Biochemist: Which surface of the target does the antibody cover?

Structural biologist: A mostly helical face of TrmB, a sugar-specific transcriptional regulator from Halobacteria. The light chain meets the acidic first helix, while the heavy chain lies along a later helix and reaches nearby strands. Nothing here is measured: the structures and every outcome are computed predictions.

Biochemist: The target sequence is: MDEETRAVLEEMPPSAKLVYKTLEYEGPLTQGELATESLLPSRTVRYALTTLTEEGVIEERLHIQDARKRLYSLSSEEHATADSDIAVDEPS

The starting Fv, numbered sequentially along each chain, is: VH: EVKLEESGGGLVQPGRSMKLSCVASGFNFENRNMNWVRQSPEKGLEWIAQIRVGLGGDETYYSDSVKGRFTISRDDSKSSVYLQMKNLRSEDMGIYYCTWLGYKKSNWGQGTSVTVSS VL: DVVMTQTPLSLPVSLGDQASISCRSSQSLLKSSGLNNLHWYLQKPGQSPKLLIHRASYRASGVPDRFSGSGSGTDFTLKISRVEAEDLGVYFCSQKSGYRYTFGGGTKLELK

A model of the two together, with the target as the first chain:
Amino acid sequence: MDEETRAVLEEMPPSAKLVYKTLEYEGPLTQGELATESLLPSRTVRYALTTLTEEGVIEERLHIQDARKRLYSLSSEEHATADSDIAVDEPS
Amino acid sequence: EVKLEESGGGLVQPGRSMKLSCVASGFNFENRNMNWVRQSPEKGLEWIAQIRVGLGGDETYYSDSVKGRFTISRDDSKSSVYLQMKNLRSEDMGIYYCTWLGYKKSNWGQGTSVTVSS
Amino acid sequence: DVVMTQTPLSLPVSLGDQASISCRSSQSLLKSSGLNNLHWYLQKPGQSPKLLIHRASYRASGVPDRFSGSGSGTDFTLKISRVEAEDLGVYFCSQKSGYRYTFGGGTKLELK
């Protein structure tokens, strides 16, 4: 976790920290899976994902098998290829 | 590809109303805080309104220059954000951008022009 | 409201020059986290603004390393080490305080 990300997370509500940590330990998850794994209400997960995405500490990709769903994971240059094989939230 | 497309601009007389629309694609719109930013030669870029995803429903915020006259709203089923502008003044003239202003990246539409003239 | 003041308003250059653009805020943008909520945008002719630098000194994805940002608190600088034709346009600084944004007046980078 880089210094910018740590500083950003320290100022976030506990629910956003929990969602971030859930992704850190469980890997990529959909919004529904996050609600299940974090034990947070769906509305709280949506709020957390909105905040984390705006800060750029997580990324959103299309779910390969269901284009209506998004898969969330931690932002990392080490885990992403330069040309990304998966659609990302922000255009290249 | 993220795309934001504004519409609804044009010529309007002072004191009249106009509604702008923005349709989004390429991201999960319902998890985004959306903004309107306008640009004019006199004032440059000016943030005017935001609609946020809140725990108890949508939360709206306005610049002082438009508060009480403009209303931002959204329809997640249409991936759309709106700006209802009432009692328009000459200082409201400009290009209106629909935006998502992330800290590490941002998305802007091409803008829709609003001209306030008699 | 936080007022953002940019200088100069116009910066004529030759290709290959260094360029330096200043942004000053009426209030400190330094957070307790140590981060500055100061961003730089470039608006090329006929285009909408595009994010260039976030949090004073971090380049956005795809931004060449000839762009660098520095400063803290109330005084910030954007530098371009070797101006290229694609860098011409209007540069804006911006800040976010709470949920509100304000922008600087812009600096037009243009050929002499």

What does light Y58F do?

Structural biologist: Predicted binding hardly changes. Either ring in CDR-L2 rests against target Glu4, so the hydroxyl seems dispensable. The starting sequence remains the working design.

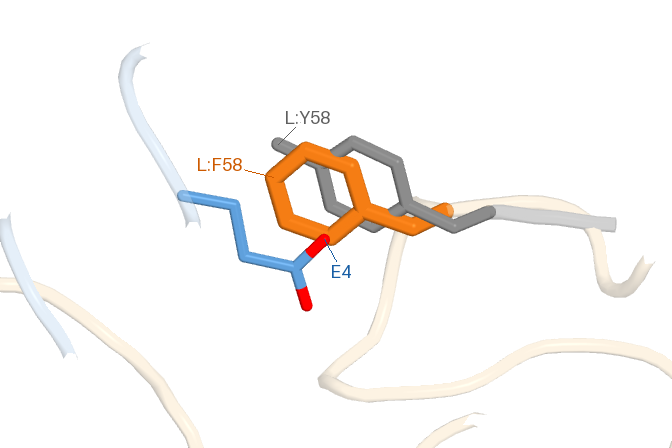
Light Y58F beside target Glu4, with the old side chain gray, the new one orange and target residues blue. The close-ups each come from a single predicted structure, whose polar contacts are dashed; the description keeps to bonds found in a majority of the models.

Biochemist: And heavy R32S, in CDR-H1?

Structural biologist: The prediction is level, so Arg32 stays. Serine gives up a salt bridge to target Glu60 and only grazes Thr50. Meanwhile heavy Asn31 gains a hydrogen bond to target Arg46, and heavy Arg74 no longer sits near that like charge, which may compensate.

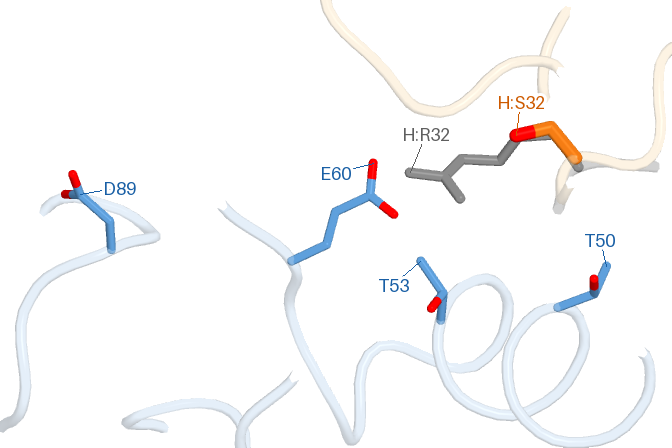
Heavy R32S with target Thr50, Thr53 and Glu60.

Biochemist: What about light R55L?

Structural biologist: That candidate is a poorer predicted binder and is dropped. The CDR-L2 arginine forms salt bridges with target Glu4 and Glu55, whereas leucine merely brushes Glu4 and Val8. This acidic patch probably needs a positive partner.

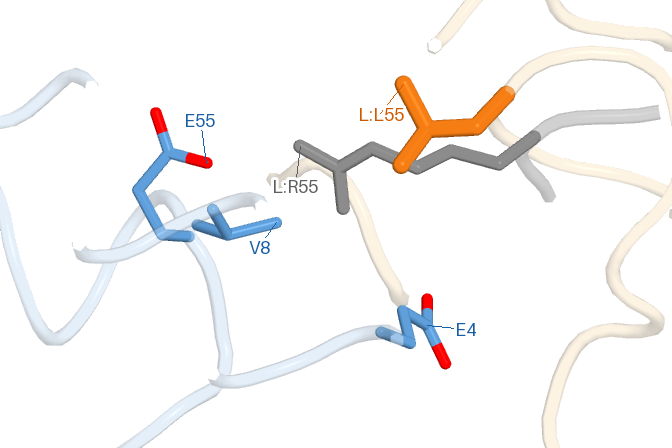
Light R55L with target Glu4, Val8 and Glu55.

Biochemist: How does heavy G56E fare?

Structural biologist: It gives a predicted gain and becomes the working design. Neither residue holds a steady target contact, but nearby in CDR-H2, the heavy Gly54 backbone now hydrogen-bonds to target Arg43, and heavy Asp58 forms a salt bridge with it. The effect looks indirect, perhaps through loop shape.

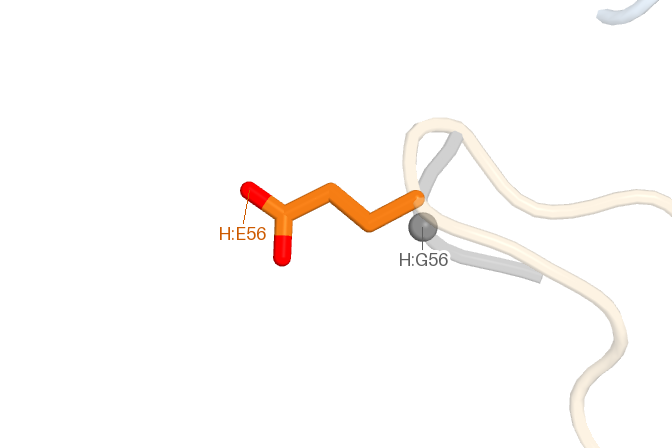
Heavy G56E, with no target residue close enough to be drawn.

Biochemist: What happens with light Y58W?

Structural biologist: Predicted binding holds steady, and tyrosine is retained. The larger ring still leans on target Glu4, while heavy Asn28 loses its packing against target Arg70. All three aromatics seem to serve equally.

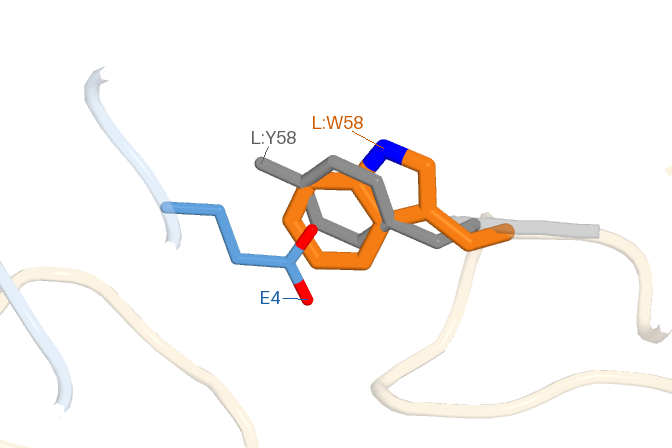
Light Y58W beside target Glu4.

Biochemist: And heavy N31F + heavy W100H + light L35G?

Structural biologist: A large predicted loss, so none is kept. Heavy Asn31 hydrogen-bonds to target Gln31, Tyr72 and Thr50; phenylalanine instead packs among Arg43, Arg46, Tyr47 and Thr50. Histidine gives up most of heavy Trp100's packing on target Thr53 and Glu54, and glycine loses light Leu35's contact with target Glu4 and Ala7. The pose shifts, and heavy Asn33 and Arg52 let go of target Glu54. No single mutation can be blamed.

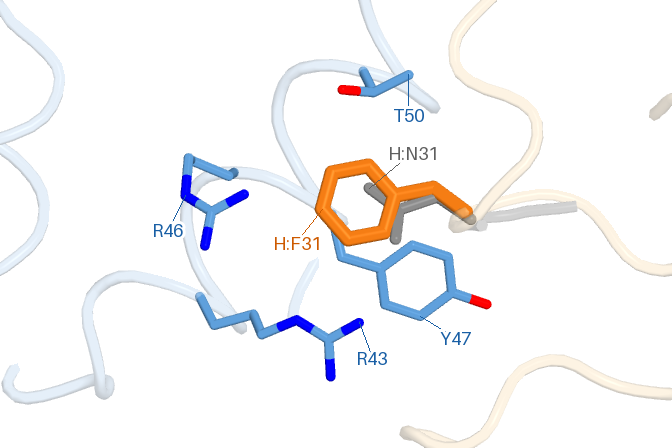
Heavy N31F with target Arg43, Arg46, Tyr47 and Thr50, the old binder laid onto the new pose.

Biochemist: What does heavy Y103T do in CDR-H3?

Structural biologist: It makes a better predicted binder, which is carried forward. Threonine keeps tyrosine's backbone hydrogen bond to target Glu54 and its packing on Glu55, and adds a hydrogen bond to Glu55. A hydroxyl on a shorter side chain seems better placed for that carboxylate. Heavy Asn31 also picks up a hydrogen bond to target Arg46.

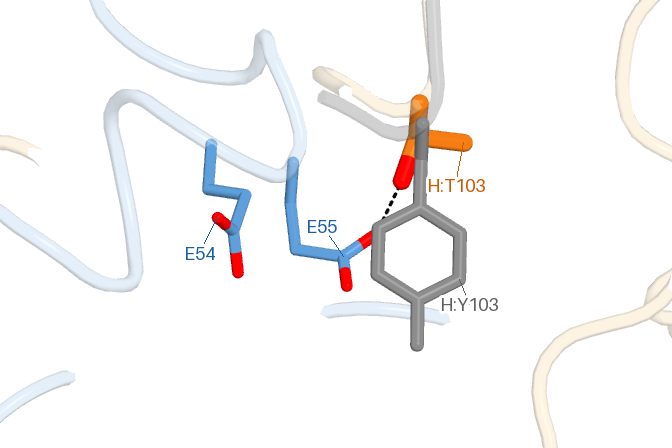
Heavy Y103T with target Glu54 and Glu55.

Biochemist: What about heavy V53A + heavy K104R + light Y58W?

Structural biologist: The candidate is a much poorer predicted binder and is set aside. Alanine loses most of valine's packing on target Arg46 and Thr50. Arginine keeps lysine's salt bridge to target Glu4 and adds hydrogen bonds to Thr5 and the backbone of Glu55 and Gly56, while tryptophan stays on Glu4. Yet the pose moves, breaking salt bridges from heavy Arg52 to target Glu54 and heavy Asp76 to target Arg46. Light Y58W was neutral earlier, which points toward the heavy mutations or the combination.

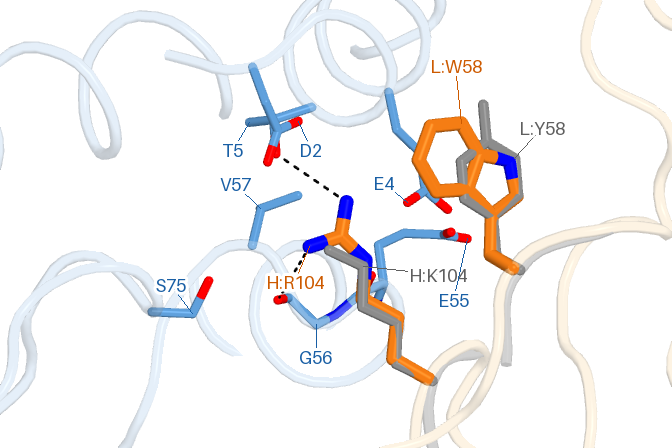
Heavy K104R + light Y58W with target Glu4, Thr5, Glu55 and Gly56.

Biochemist: And heavy G57S?

Structural biologist: No real predicted change, so glycine stays. Both residues only skim target Arg43, and heavy Asn31 loses its bond to target Arg46 at no evident cost.

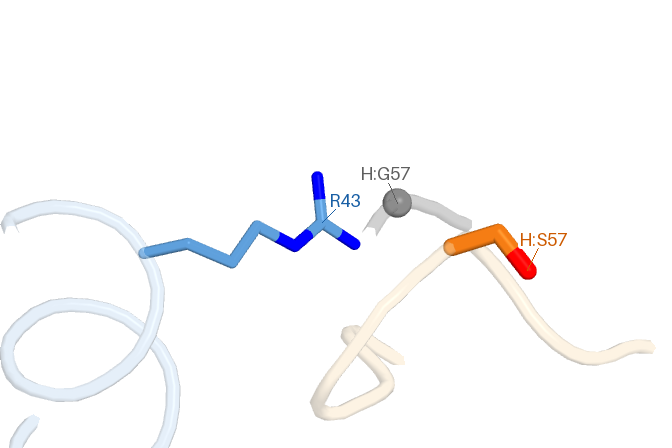
Heavy G57S near target Arg43.

Biochemist: How does heavy R52G come out?

Structural biologist: As a predicted loss, and it is discarded. The salt bridge to target Glu54 disappears, along with the packing of heavy Val53 on target Arg46 and heavy Leu55 on target Thr44. Arginine may both pair the charge and keep CDR-H2 seated.

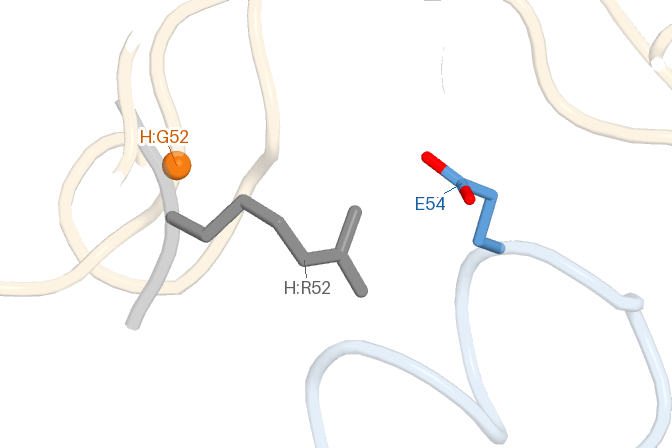
Heavy R52G beside target Glu54.

Biochemist: What about heavy N33R?

Structural biologist: The predicted loss is large, so asparagine stays. It hydrogen-bonds to target Glu54, whereas with arginine the antibody has no reliable placement, leaving no contacts to interpret. Heavy Arg52 and light Lys96 already pair with that glutamate, so another long, positive side chain may crowd the site.

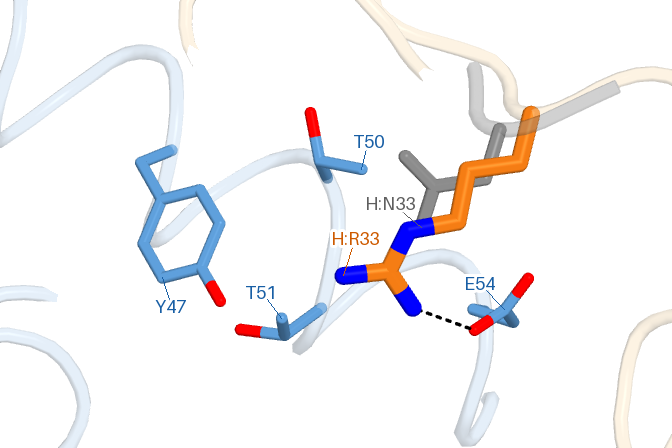
Heavy N33R with target Tyr47, Thr50, Thr51 and Glu54.

Biochemist: And heavy R32K + light S32N + light S33N?

Structural biologist: Together they bring a predicted gain, and all three enter the working design. Lysine preserves the salt bridge to target Glu60. In CDR-L1, Asn32 just reaches target Glu11, where serine had no steady contact. Light Asn33 keeps serine's packing on target Ala7 and Glu11 and adds a hydrogen bond to the Ala7 backbone. Heavy Asn31 trades its bonds to target Gln31 and Arg46 for packing on Thr50. The new backbone bond may help, but the credit cannot be divided.

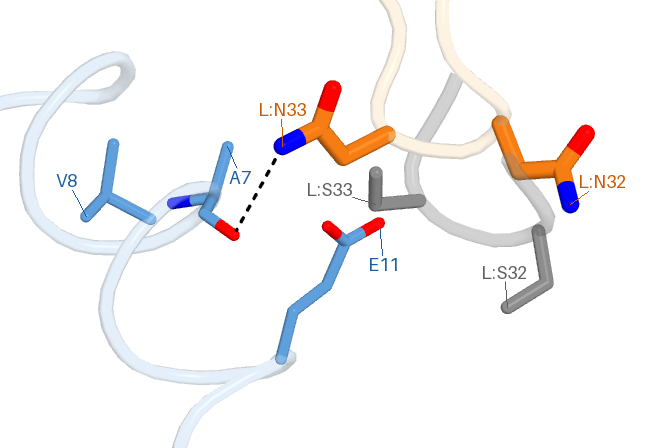
Light S32N + S33N with target Ala7, Val8 and Glu11.

Biochemist: What does heavy K105R do?

Structural biologist: Predicted binding is about the same, and lysine stays. Neither side chain at this CDR-H3 position engages the target steadily.

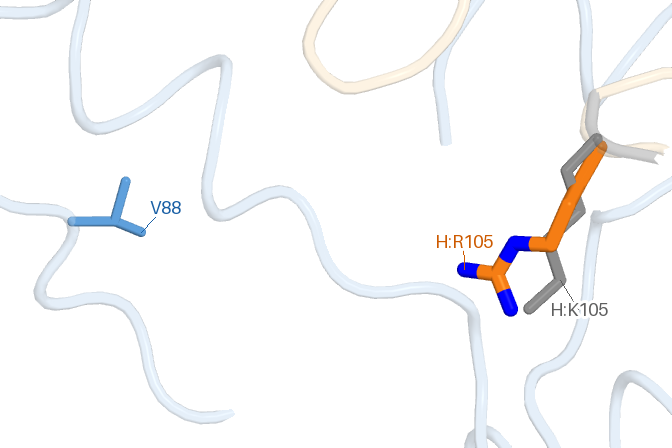
Heavy K105R with target Val88.

Biochemist: And heavy G26I + heavy L55I + light N33W?

Structural biologist: The prediction comes out even, so the working design stands. Heavy Ile26 loses glycine's faint contact with target Arg70. Heavy Ile55 keeps target Tyr47 but loses leucine's packing on Thr44 and backbone bond to Arg43. Light Trp33 swaps the hydrogen bond to target Ala7 for packing across Arg6, Ala7 and Glu10. Heavy Phe27 settles onto target Glu60, Arg61 and Leu62, while heavy Asn28 and Asn31 each lose a hydrogen bond. New packing may offset lost polar contacts.

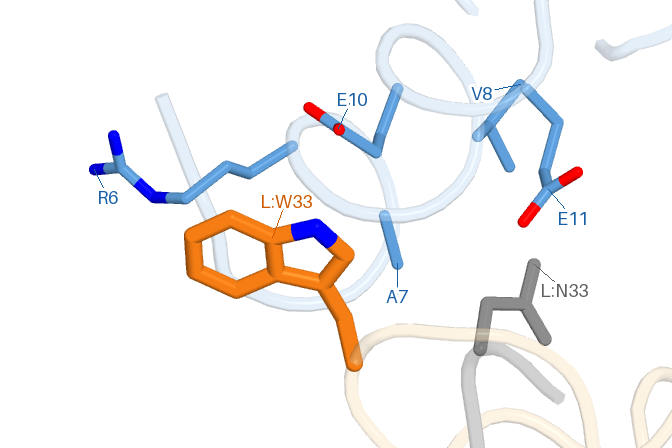
Light N33W with target Arg6, Ala7, Glu10 and Glu11.

Biochemist: What about heavy K104R alone?

Structural biologist: It is neutral in the prediction and is not adopted. Here lysine only packs on target Gly56; arginine adds a salt bridge to Glu4 and hydrogen bonds to Thr5 and the Glu55 backbone, so these contacts don't explain the flat result. This makes heavy V53A the likeliest cause of the loss in their shared candidate, though it is never tested alone.

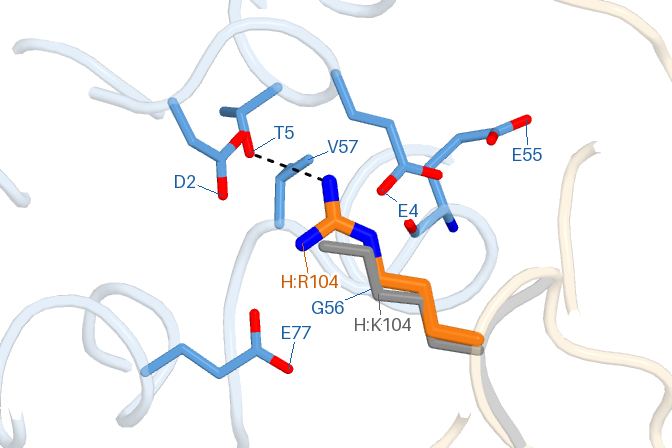
Heavy K104R with target Glu4, Thr5, Glu55 and Gly56.

Biochemist: And heavy F27W?

Structural biologist: Again the prediction barely moves, and phenylalanine remains. Both rings lie only loosely against target Glu60 and Arg70, and a new hydrogen bond from heavy Asn28 to target Gln31 brings no evident benefit.

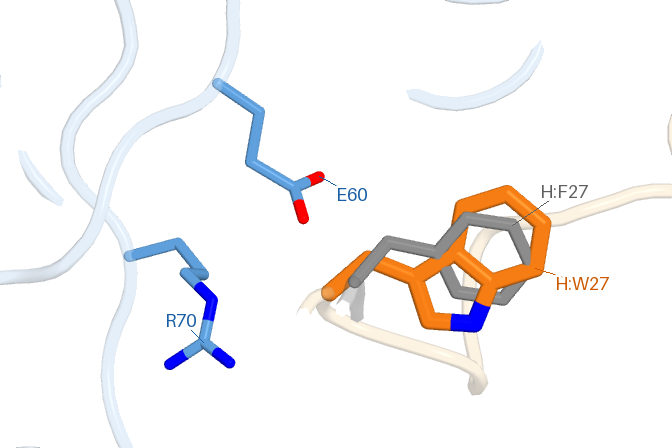
Heavy F27W near target Glu60 and Arg70.

Biochemist: Which design is best overall?

Structural biologist: The one carrying heavy R32K + G56E + Y103T and light S32N + S33N. It is a far better predicted binder than the start, with a confidently modelled interface. Its sequence is: VH: EVKLEESGGGLVQPGRSMKLSCVASGFNFENKNMNWVRQSPEKGLEWIAQIRVGLEGDETYYSDSVKGRFTISRDDSKSSVYLQMKNLRSEDMGIYYCTWLGTKKSNWGQGTSVTVSS VL: DVVMTQTPLSLPVSLGDQASISCRSSQSLLKNNGLNNLHWYLQKPGQSPKLLIHRASYRASGVPDRFSGSGSGTDFTLKISRVEAEDLGVYFCSQKSGYRYTFGGGTKLELK

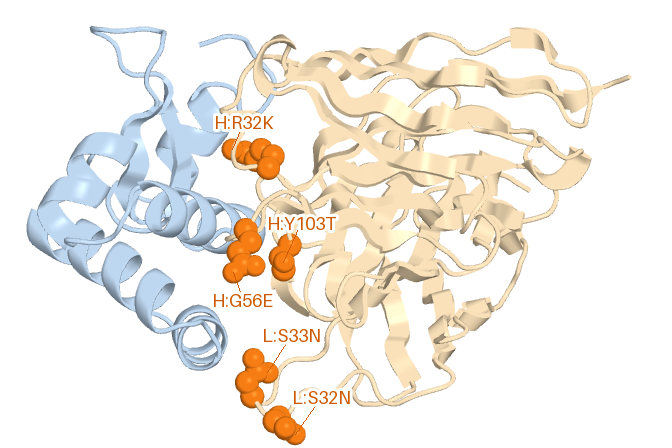
The final complex, with the target pale blue, the binder pale orange and side chains that differ from the start as orange spheres.

Biochemist: So what does this target want from a binder?

Structural biologist: The predictions favor positive and hydrogen-bonding side chains at its glutamates. Target Glu54 is the hub, held by heavy Arg52, Asn33 and the Thr103 backbone, plus light Lys96. Light Arg55 bridges target Glu4 and Glu55, and the small hydroxyl side chain of heavy Thr103 suits Glu55. Glutamate at heavy 56 is favored, apparently indirectly.

Heavy Val53 and Trp100 and light Leu35 supply packing that seems worth keeping, although each is changed only alongside other mutations. The asparagines at light 32 and 33 are likewise favored only as part of a group. Light 58 accepts any of the aromatics tried, and heavy 27, 32, 57, 104 and 105 tolerate their substitutions.

The predictions argue against removing the arginine at heavy 52 or light 55, putting arginine at heavy 33, or trimming several packing side chains at once.